The site on RNA 2',3'-cyclic phosphodiesterase from Coprothermobacter poses a mixed chemical problem. Aromatic and aliphatic side chains lie among hydrogen-bonding groups, several arginines and a few acids, so a binder has to accommodate greasy and charged neighbours at once.

Target sequence: MRLFFGIPVSEEVRAFYIETLKPQLEAEFIGKFVETENLHITMLFLGEVEKVDFLNEVKENLKAITHFQVTVGGYGYFGRPPRVLFMDVTRGIDDLTVVHDAICRSMKIRDTRFAPHVTLARIKKSPRDIDAVLELMPHKEFSWLVPSVVLYESKLTSKGPIYTVFEEIRLKAL

The starting design is a 79-residue helical minibinder: GYFEIMFRALDAAQSFFARAGYIPDNEDLEEVYVALEAVYEEGDKEALRKVLKKKLDVDDEEFDRLFEKFFEEIEEIMQ

Folding the sequences together gives this model.
Amino acid sequence: MRLFFGIPVSEEVRAFYIETLKPQLEAEFIGKFVETENLHITMLFLGEVEKVDFLNEVKENLKAITHFQVTVGGYGYFGRPPRVLFMDVTRGIDDLTVVHDAICRSMKIRDTRFAPHVTLARIKKSPRDIDAVLELMPHKEFSWLVPSVVLYESKLTSKGPIYTVFEEIRLKAL
Amino acid sequence: GYFEIMFRALDAAQSFFARAGYIPDNEDLEEVYVALEAVYEEGDKEALRKVLKKKLDVDDEEFDRLFEKFFEEIEEIMQ
Repeated sequence: MRLFFGIPVSEEVRAFYIETLKPQLEAEFIGKFVETENLHITMLFLGEVEKVDFLNEVKENLKAITHFQVTVGGYGYFGRPPRVLFMDVTRGIDDLTVVHDAICRSMKIRDTRFAPHVTLARIKKSPRDIDAVLELMPHKEFSWLVPSVVLYESKLTSKGPIYTVFEEIRLKAL
Repeated sequence: GYFEIMFRALDAAQSFFARAGYIPDNEDLEEVYVALEAVYEEGDKEALRKVLKKKLDVDDEEFDRLFEKFFEEIEEIMQ
């Protein structure tokens, strides 16, 4: 099984993406845009996993973490030339890092790279002045309360990846 | 065990991308993971090189320097 831990974005973010942001980005960028239902913040990519023996310890360690707010907004890109467009995480990075580190400790692994973001698209062709274009995009922030971390199974199809919930891991209610 | 080796190899691959100014998404990581499996099972260094080169648009000499250092790290992890 190809597994990763993630946090799905809110319905408000999905609505903004499909109704407003994606059409405007598609006018300026050529690439593959993430399916609306797949929008998420990646917490930890695991790769191929045969057994989920780690799951009980992850659940024990995460249940001590109280629900927290996450805010997304603003735009960035990775790559020279730009290859990935993303929406930034502007609040809740410390709480996301606590969750990420708890998962890593529970699994007895070290992950030296944690840069939470919401991938919007993989770019094939970008405008000459990408920063100017991104400045003109709608600038809204969206906040939501994170109730759980999801362990997703990823399956590649001819239409792109399908993420299915393998396990939902509840955090501590407020 | 195999999971820990492959996870460390994937973490090293993420560091390689970061040095080139790129953060891979999950689809990128899945493709790189398959290439790392080919290195582990068959020693297929060229499968890994091709996958990484496709995702980056850096000068061939710069890519080769970065890749050779990265591959030395992969060899140490997979011993």

All structures here, and all verdicts on whether binding rises, falls or holds, are computed rather than measured. Each trial mutates the parent, the best design so far, and only mutations that improve on it are carried forward.

## Trial 1: A18Y

A18, in the binder's first helix, only grazes target R113. Replacing it with tyrosine is predicted to boost binding, and the mutation is kept. Y18 rests against R113 and hydrogen-bonds to its backbone, so the larger side chain probably spans a gap that alanine leaves open.

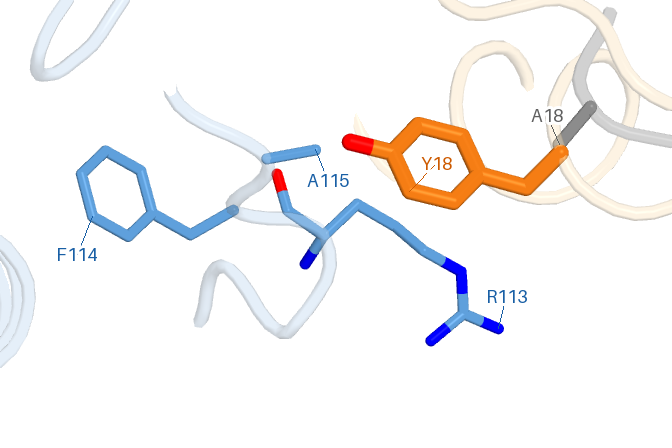
A18Y beside target R113, F114 and A115, with the old side chain gray, the new one orange and target residues blue. Here and below, any dashes link polar atoms that lie close in one sampled model; the text goes by what most predictions agree on, which may be fewer bonds.

## Trial 2: E27W

In helix 2, E27 lies against target R122 and P161 and forms a salt bridge with the arginine. The tryptophan variant scores far below the parent. It cannot be placed reliably on the target, so a poor fit for the bulky ring is only a guess.

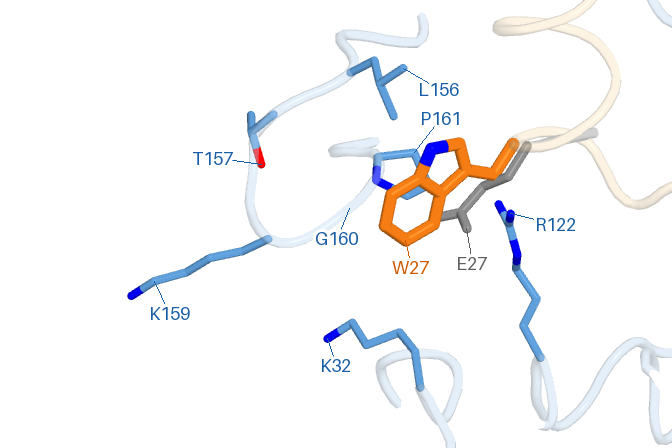
E27W near target R122, L156 and P161.

## Trial 3: D11Q+Q14K

On helix 1, D11 sits near the like charge of target D111, while Q14 brushes target D111 and R113. The predicted effect is positive, and both mutations join the parent. Q11 contacts D111 and hydrogen-bonds to the side chain and backbone of target T112, while K14 forms a salt bridge with D111. Exchanging repulsion for attraction is a likely explanation, though neither mutation can be credited alone.

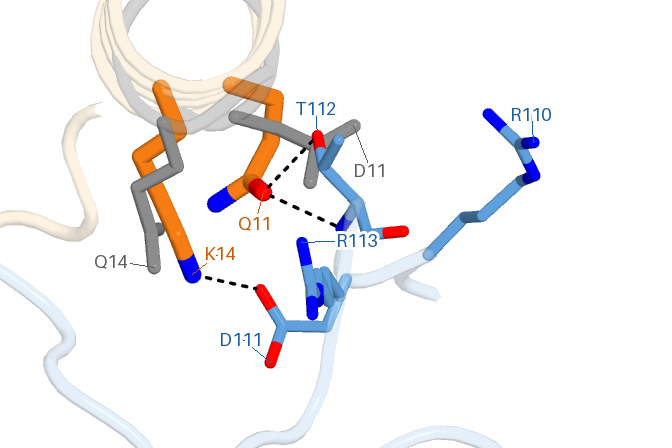
D11Q+Q14K with target D111, T112 and R113.

## Trial 4: E30Y

E30, in helix 2, touches target F45 and L156 and hydrogen-bonds to S154. Tyrosine here is predicted to diminish binding. The ring meets target R2 and F45, which apparently does not make up for losing the S154 bond and the L156 contact.

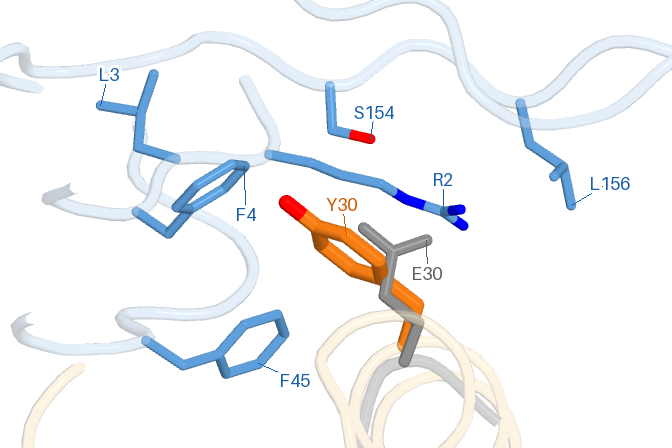
E30Y among target R2, F45, S154 and L156.

## Trial 5: D25L+E31L

Loop residue D25 forms a salt bridge with target R122, which E31 in helix 2 scarcely reaches. The double mutant scores below the parent. L25 settles against target V84, T119 and R122, L31 finds no lasting partner, and several contacts shift elsewhere. The lost salt bridge is a plausible cost, but the two mutations are not separated.

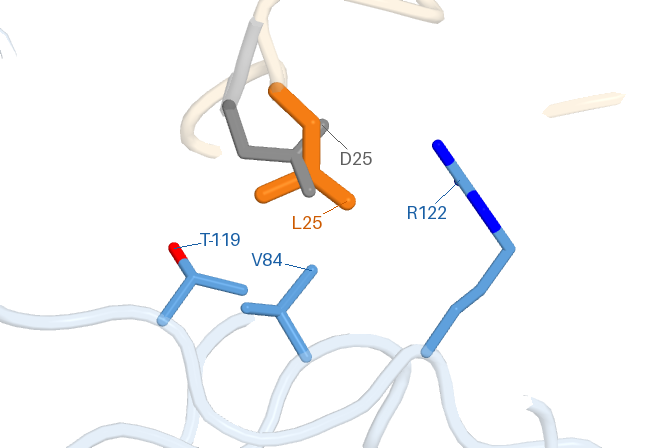
D25L beside target V84, T119 and R122.

## Trial 6: E30K

This mutation reverses the charge of E30, the binder's partner for target F45, L156 and S154. The predicted effect is strongly negative. No trustworthy complex emerges, although repulsion from nearby target R2 is conceivable. Together with the tyrosine result, this suggests that glutamate suits the position.

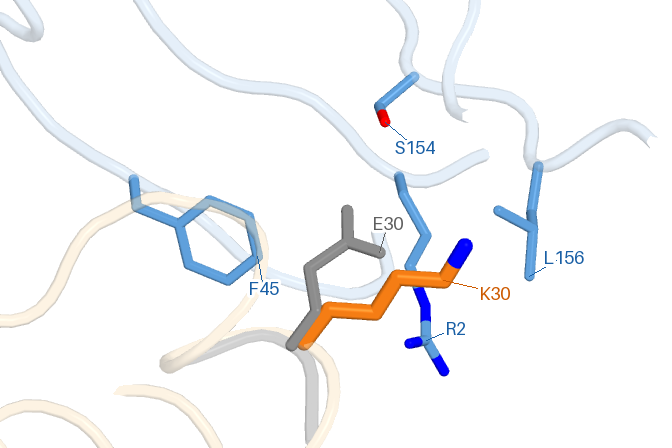
E30K with target R2, F45, S154 and L156.

## Trial 7: Y18R+V34L

The parent's Y18 lies along target T112 and R113, bonding to the R113 backbone, while V34 in helix 2 just skims target R2. Together the mutations are predicted to diminish binding. R18 still touches R113 but brings two positive charges together, and L34 remains marginal. Repulsion is the likelier cause, though V34L may contribute.

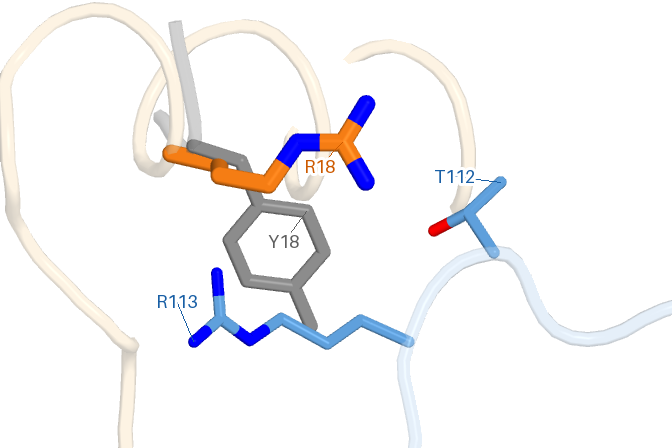
Y18R next to target T112 and R113.

## Trial 8: E27D

Aspartate shortens the binder side chain that touches target P161 and pairs with R122. Predicted binding is essentially unchanged, so E27 stays. D27 keeps contact with R122 without the salt bridge or the P161 contact. Neither seems essential, which hints that the trouble with tryptophan lies in its bulk or hydrophobicity.

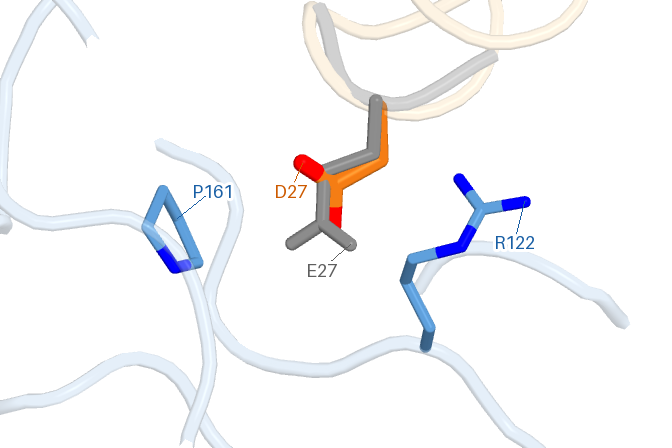
E27D near target R122 and P161.

## Trial 9: L29M

L29, in helix 2, leans on target F45. With methionine there, the design scores below the parent. M29 still meets F45, but binder F3 loses target L46, and binder Y33 loses both target R2 and its hydrogen bond to the E48 backbone. Branched leucine may seat the helices better than flexible methionine does.

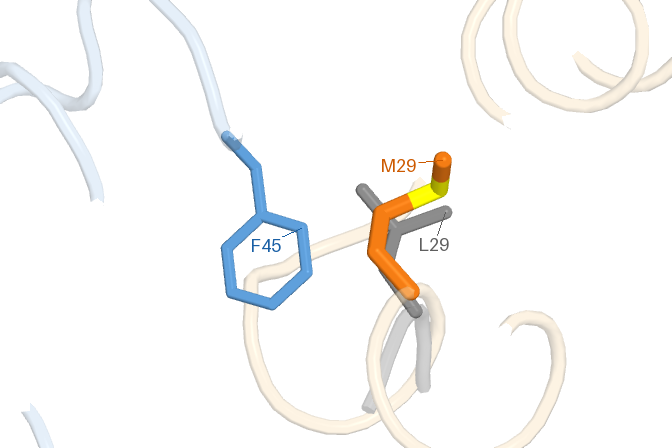
L29M beside target F45.

## Trial 10: D57L

D57, in a binder loop, rests on target R80 and P81. The predicted effect of leucine is neutral, and the parent stands. L57 touches the same two residues, suggesting that this contact does not depend on charge.

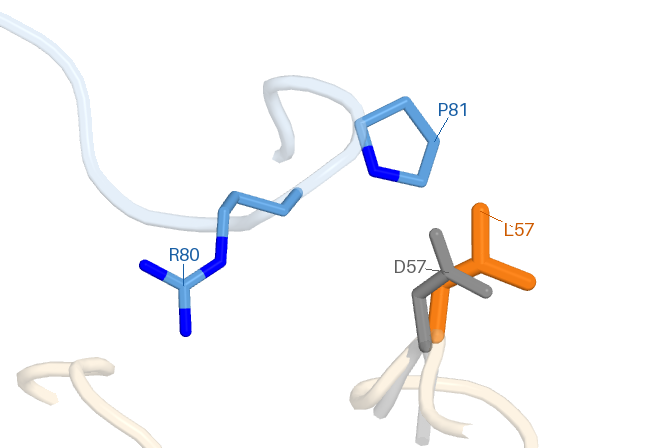
D57L with target R80 and P81.

## Trial 11: Y18R+E37D

Y18 contacts target T112 and R113, and E37 in helix 2 forms a salt bridge with target R2. The predicted effect of changing both is negative. R18 again places like charge beside R113, while the shorter D37 holds no steady contact. Either could be responsible, although both arginine variants now point the same way.

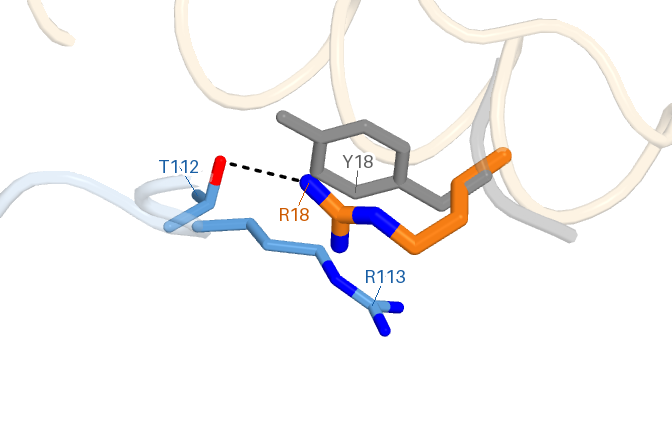
Y18R alongside target T112 and R113.

## Trial 12: E31K

Binder E31 makes only glancing contact with target R122. The lysine variant scores about level with the parent and is not adopted. K31 puts a positive charge near R122 at no evident cost, perhaps because it lies at the edge of the interface.

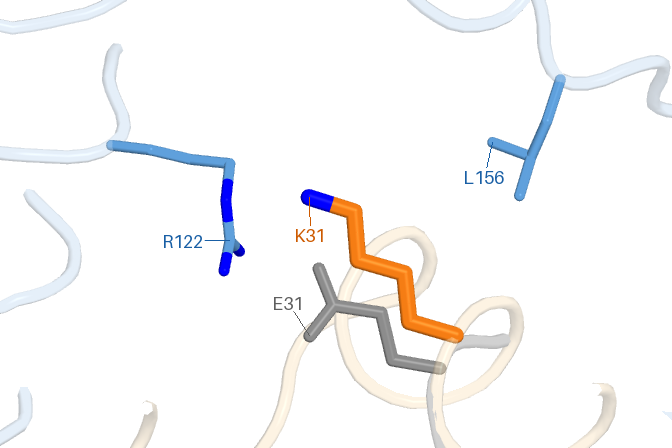
E31K near target R122 and L156.

## Trial 13: Y18L

Leucine replaces the binder tyrosine that covers target T112 and R113 and bonds to the R113 backbone. Predicted binding holds steady, and Y18 is retained. L18 touches R113 without that hydrogen bond, so the advantage over alanine probably comes mostly from uncharged bulk.

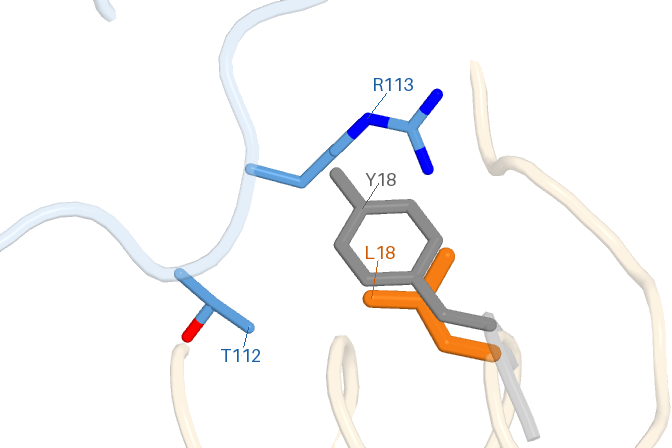
Y18L beside target T112 and R113.

## Trial 14: K14Q+L29K

In the parent, K14 pairs with target D111 and L29 sits against target F45. This combination is predicted to diminish binding. Q14 hardly reaches D111, binder Q11 loses some of its hydrogen bonding to target T112, and K29 stays on F45. Both the missing salt bridge and a charge in a greasy spot could contribute.

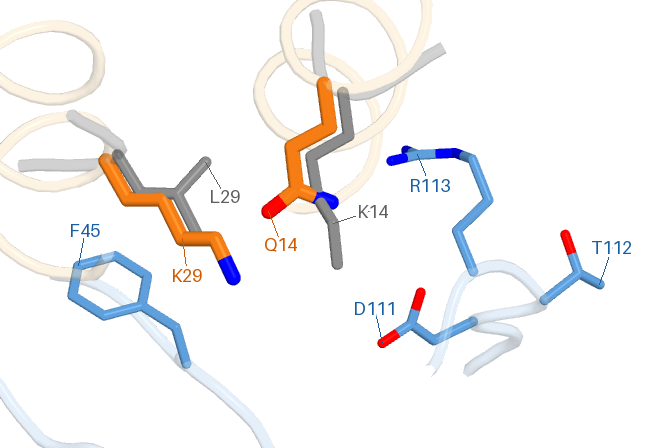
K14Q+L29K with target F45, D111, T112 and R113.

## Trial 15: N26L

N26, at the start of helix 2, touches target T42 and hydrogen-bonds to it. The leucine variant scores far above the parent and takes its place. L26 gives up that bond and nestles among target F4, F45 and Y163. Burying a nonpolar side chain against these rings is probably worth more than a hydrogen bond that water could also supply.

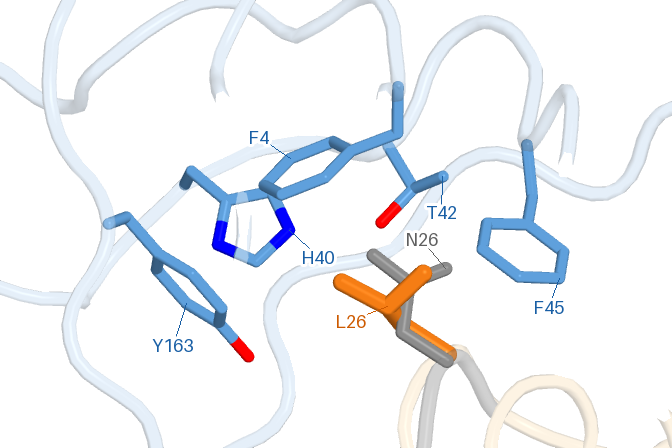
N26L among target F4, H40, T42, F45 and Y163.

## Trial 16: E37Q

In the new parent, E37 lies close to another acid, target E48. Glutamine makes little difference to predicted binding and is not carried forward. Q37 merely brushes E48, so any repulsion it relieves is presumably weak.

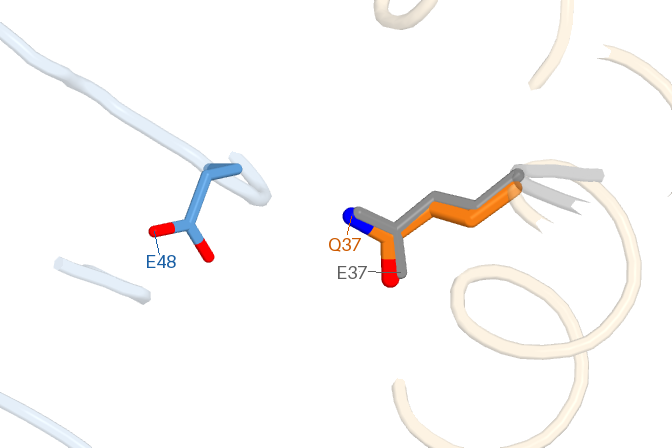
E37Q next to target E48.

## Trial 17: L26N+L29K

Both binder leucines contact target F45, and L26 also meets F4 and Y163. Replacing them is predicted to diminish binding, so both remain. N26 hydrogen-bonds to target H40 and T42 but leaves F45 and Y163, while K29 still lies on F45. Reduced hydrophobic burial would fit trial 15, though the share due to L29K is unknown.

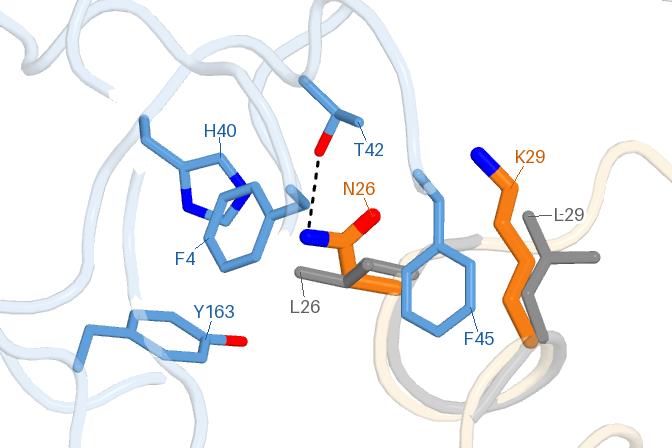
L26N+L29K with target F4, H40, T42, F45 and Y163.

## The resulting design

The best design carries D11Q+Q14K+A18Y+N26L and scores far above the start in predicted binding: GYFEIMFRALQAAKSFFYRAGYIPDLEDLEEVYVALEAVYEEGDKEALRKVLKKKLDVDDEEFDRLFEKFFEEIEEIMQ

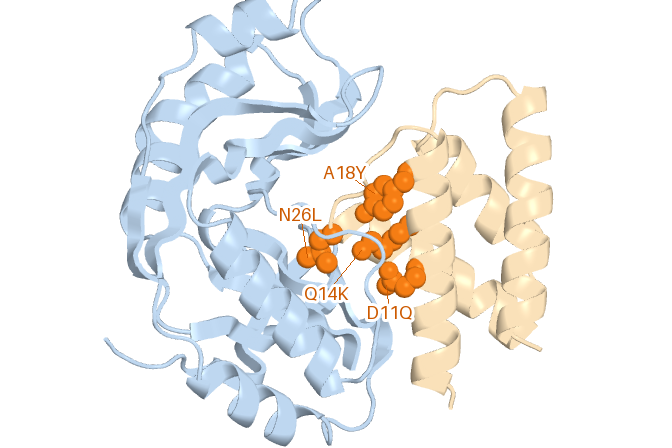
The final complex, with the target pale blue, the binder pale orange and side chains that differ from the start as orange spheres.

The predictions favor a hydrophobic centre, with leucine at binder position 26 against target F4, F45 and Y163, and leucine at 29 on F45. Binder F3, F7, L10, Y22, I23 and Y33 extend the packing, though no trial varies them.

Around that centre, they favor Q11 and K14 together, facing target D111 and T112, and a large uncharged residue such as tyrosine or leucine at 18, against target R113. Glutamate is preferred at 30, where it reaches target S154 and, in the final model, R2. Aspartate at 25 is probably worth keeping for target R122. Positions 31 and 57 appear more permissive, as does 37 for glutamine and 27 for aspartate.

The predictions argue most strongly against tryptophan at 27 and lysine at 30, and also against tyrosine at 30 and methionine at 29. Positive charge at 18 or 29 looks unfavorable too, although that evidence comes only from paired mutations.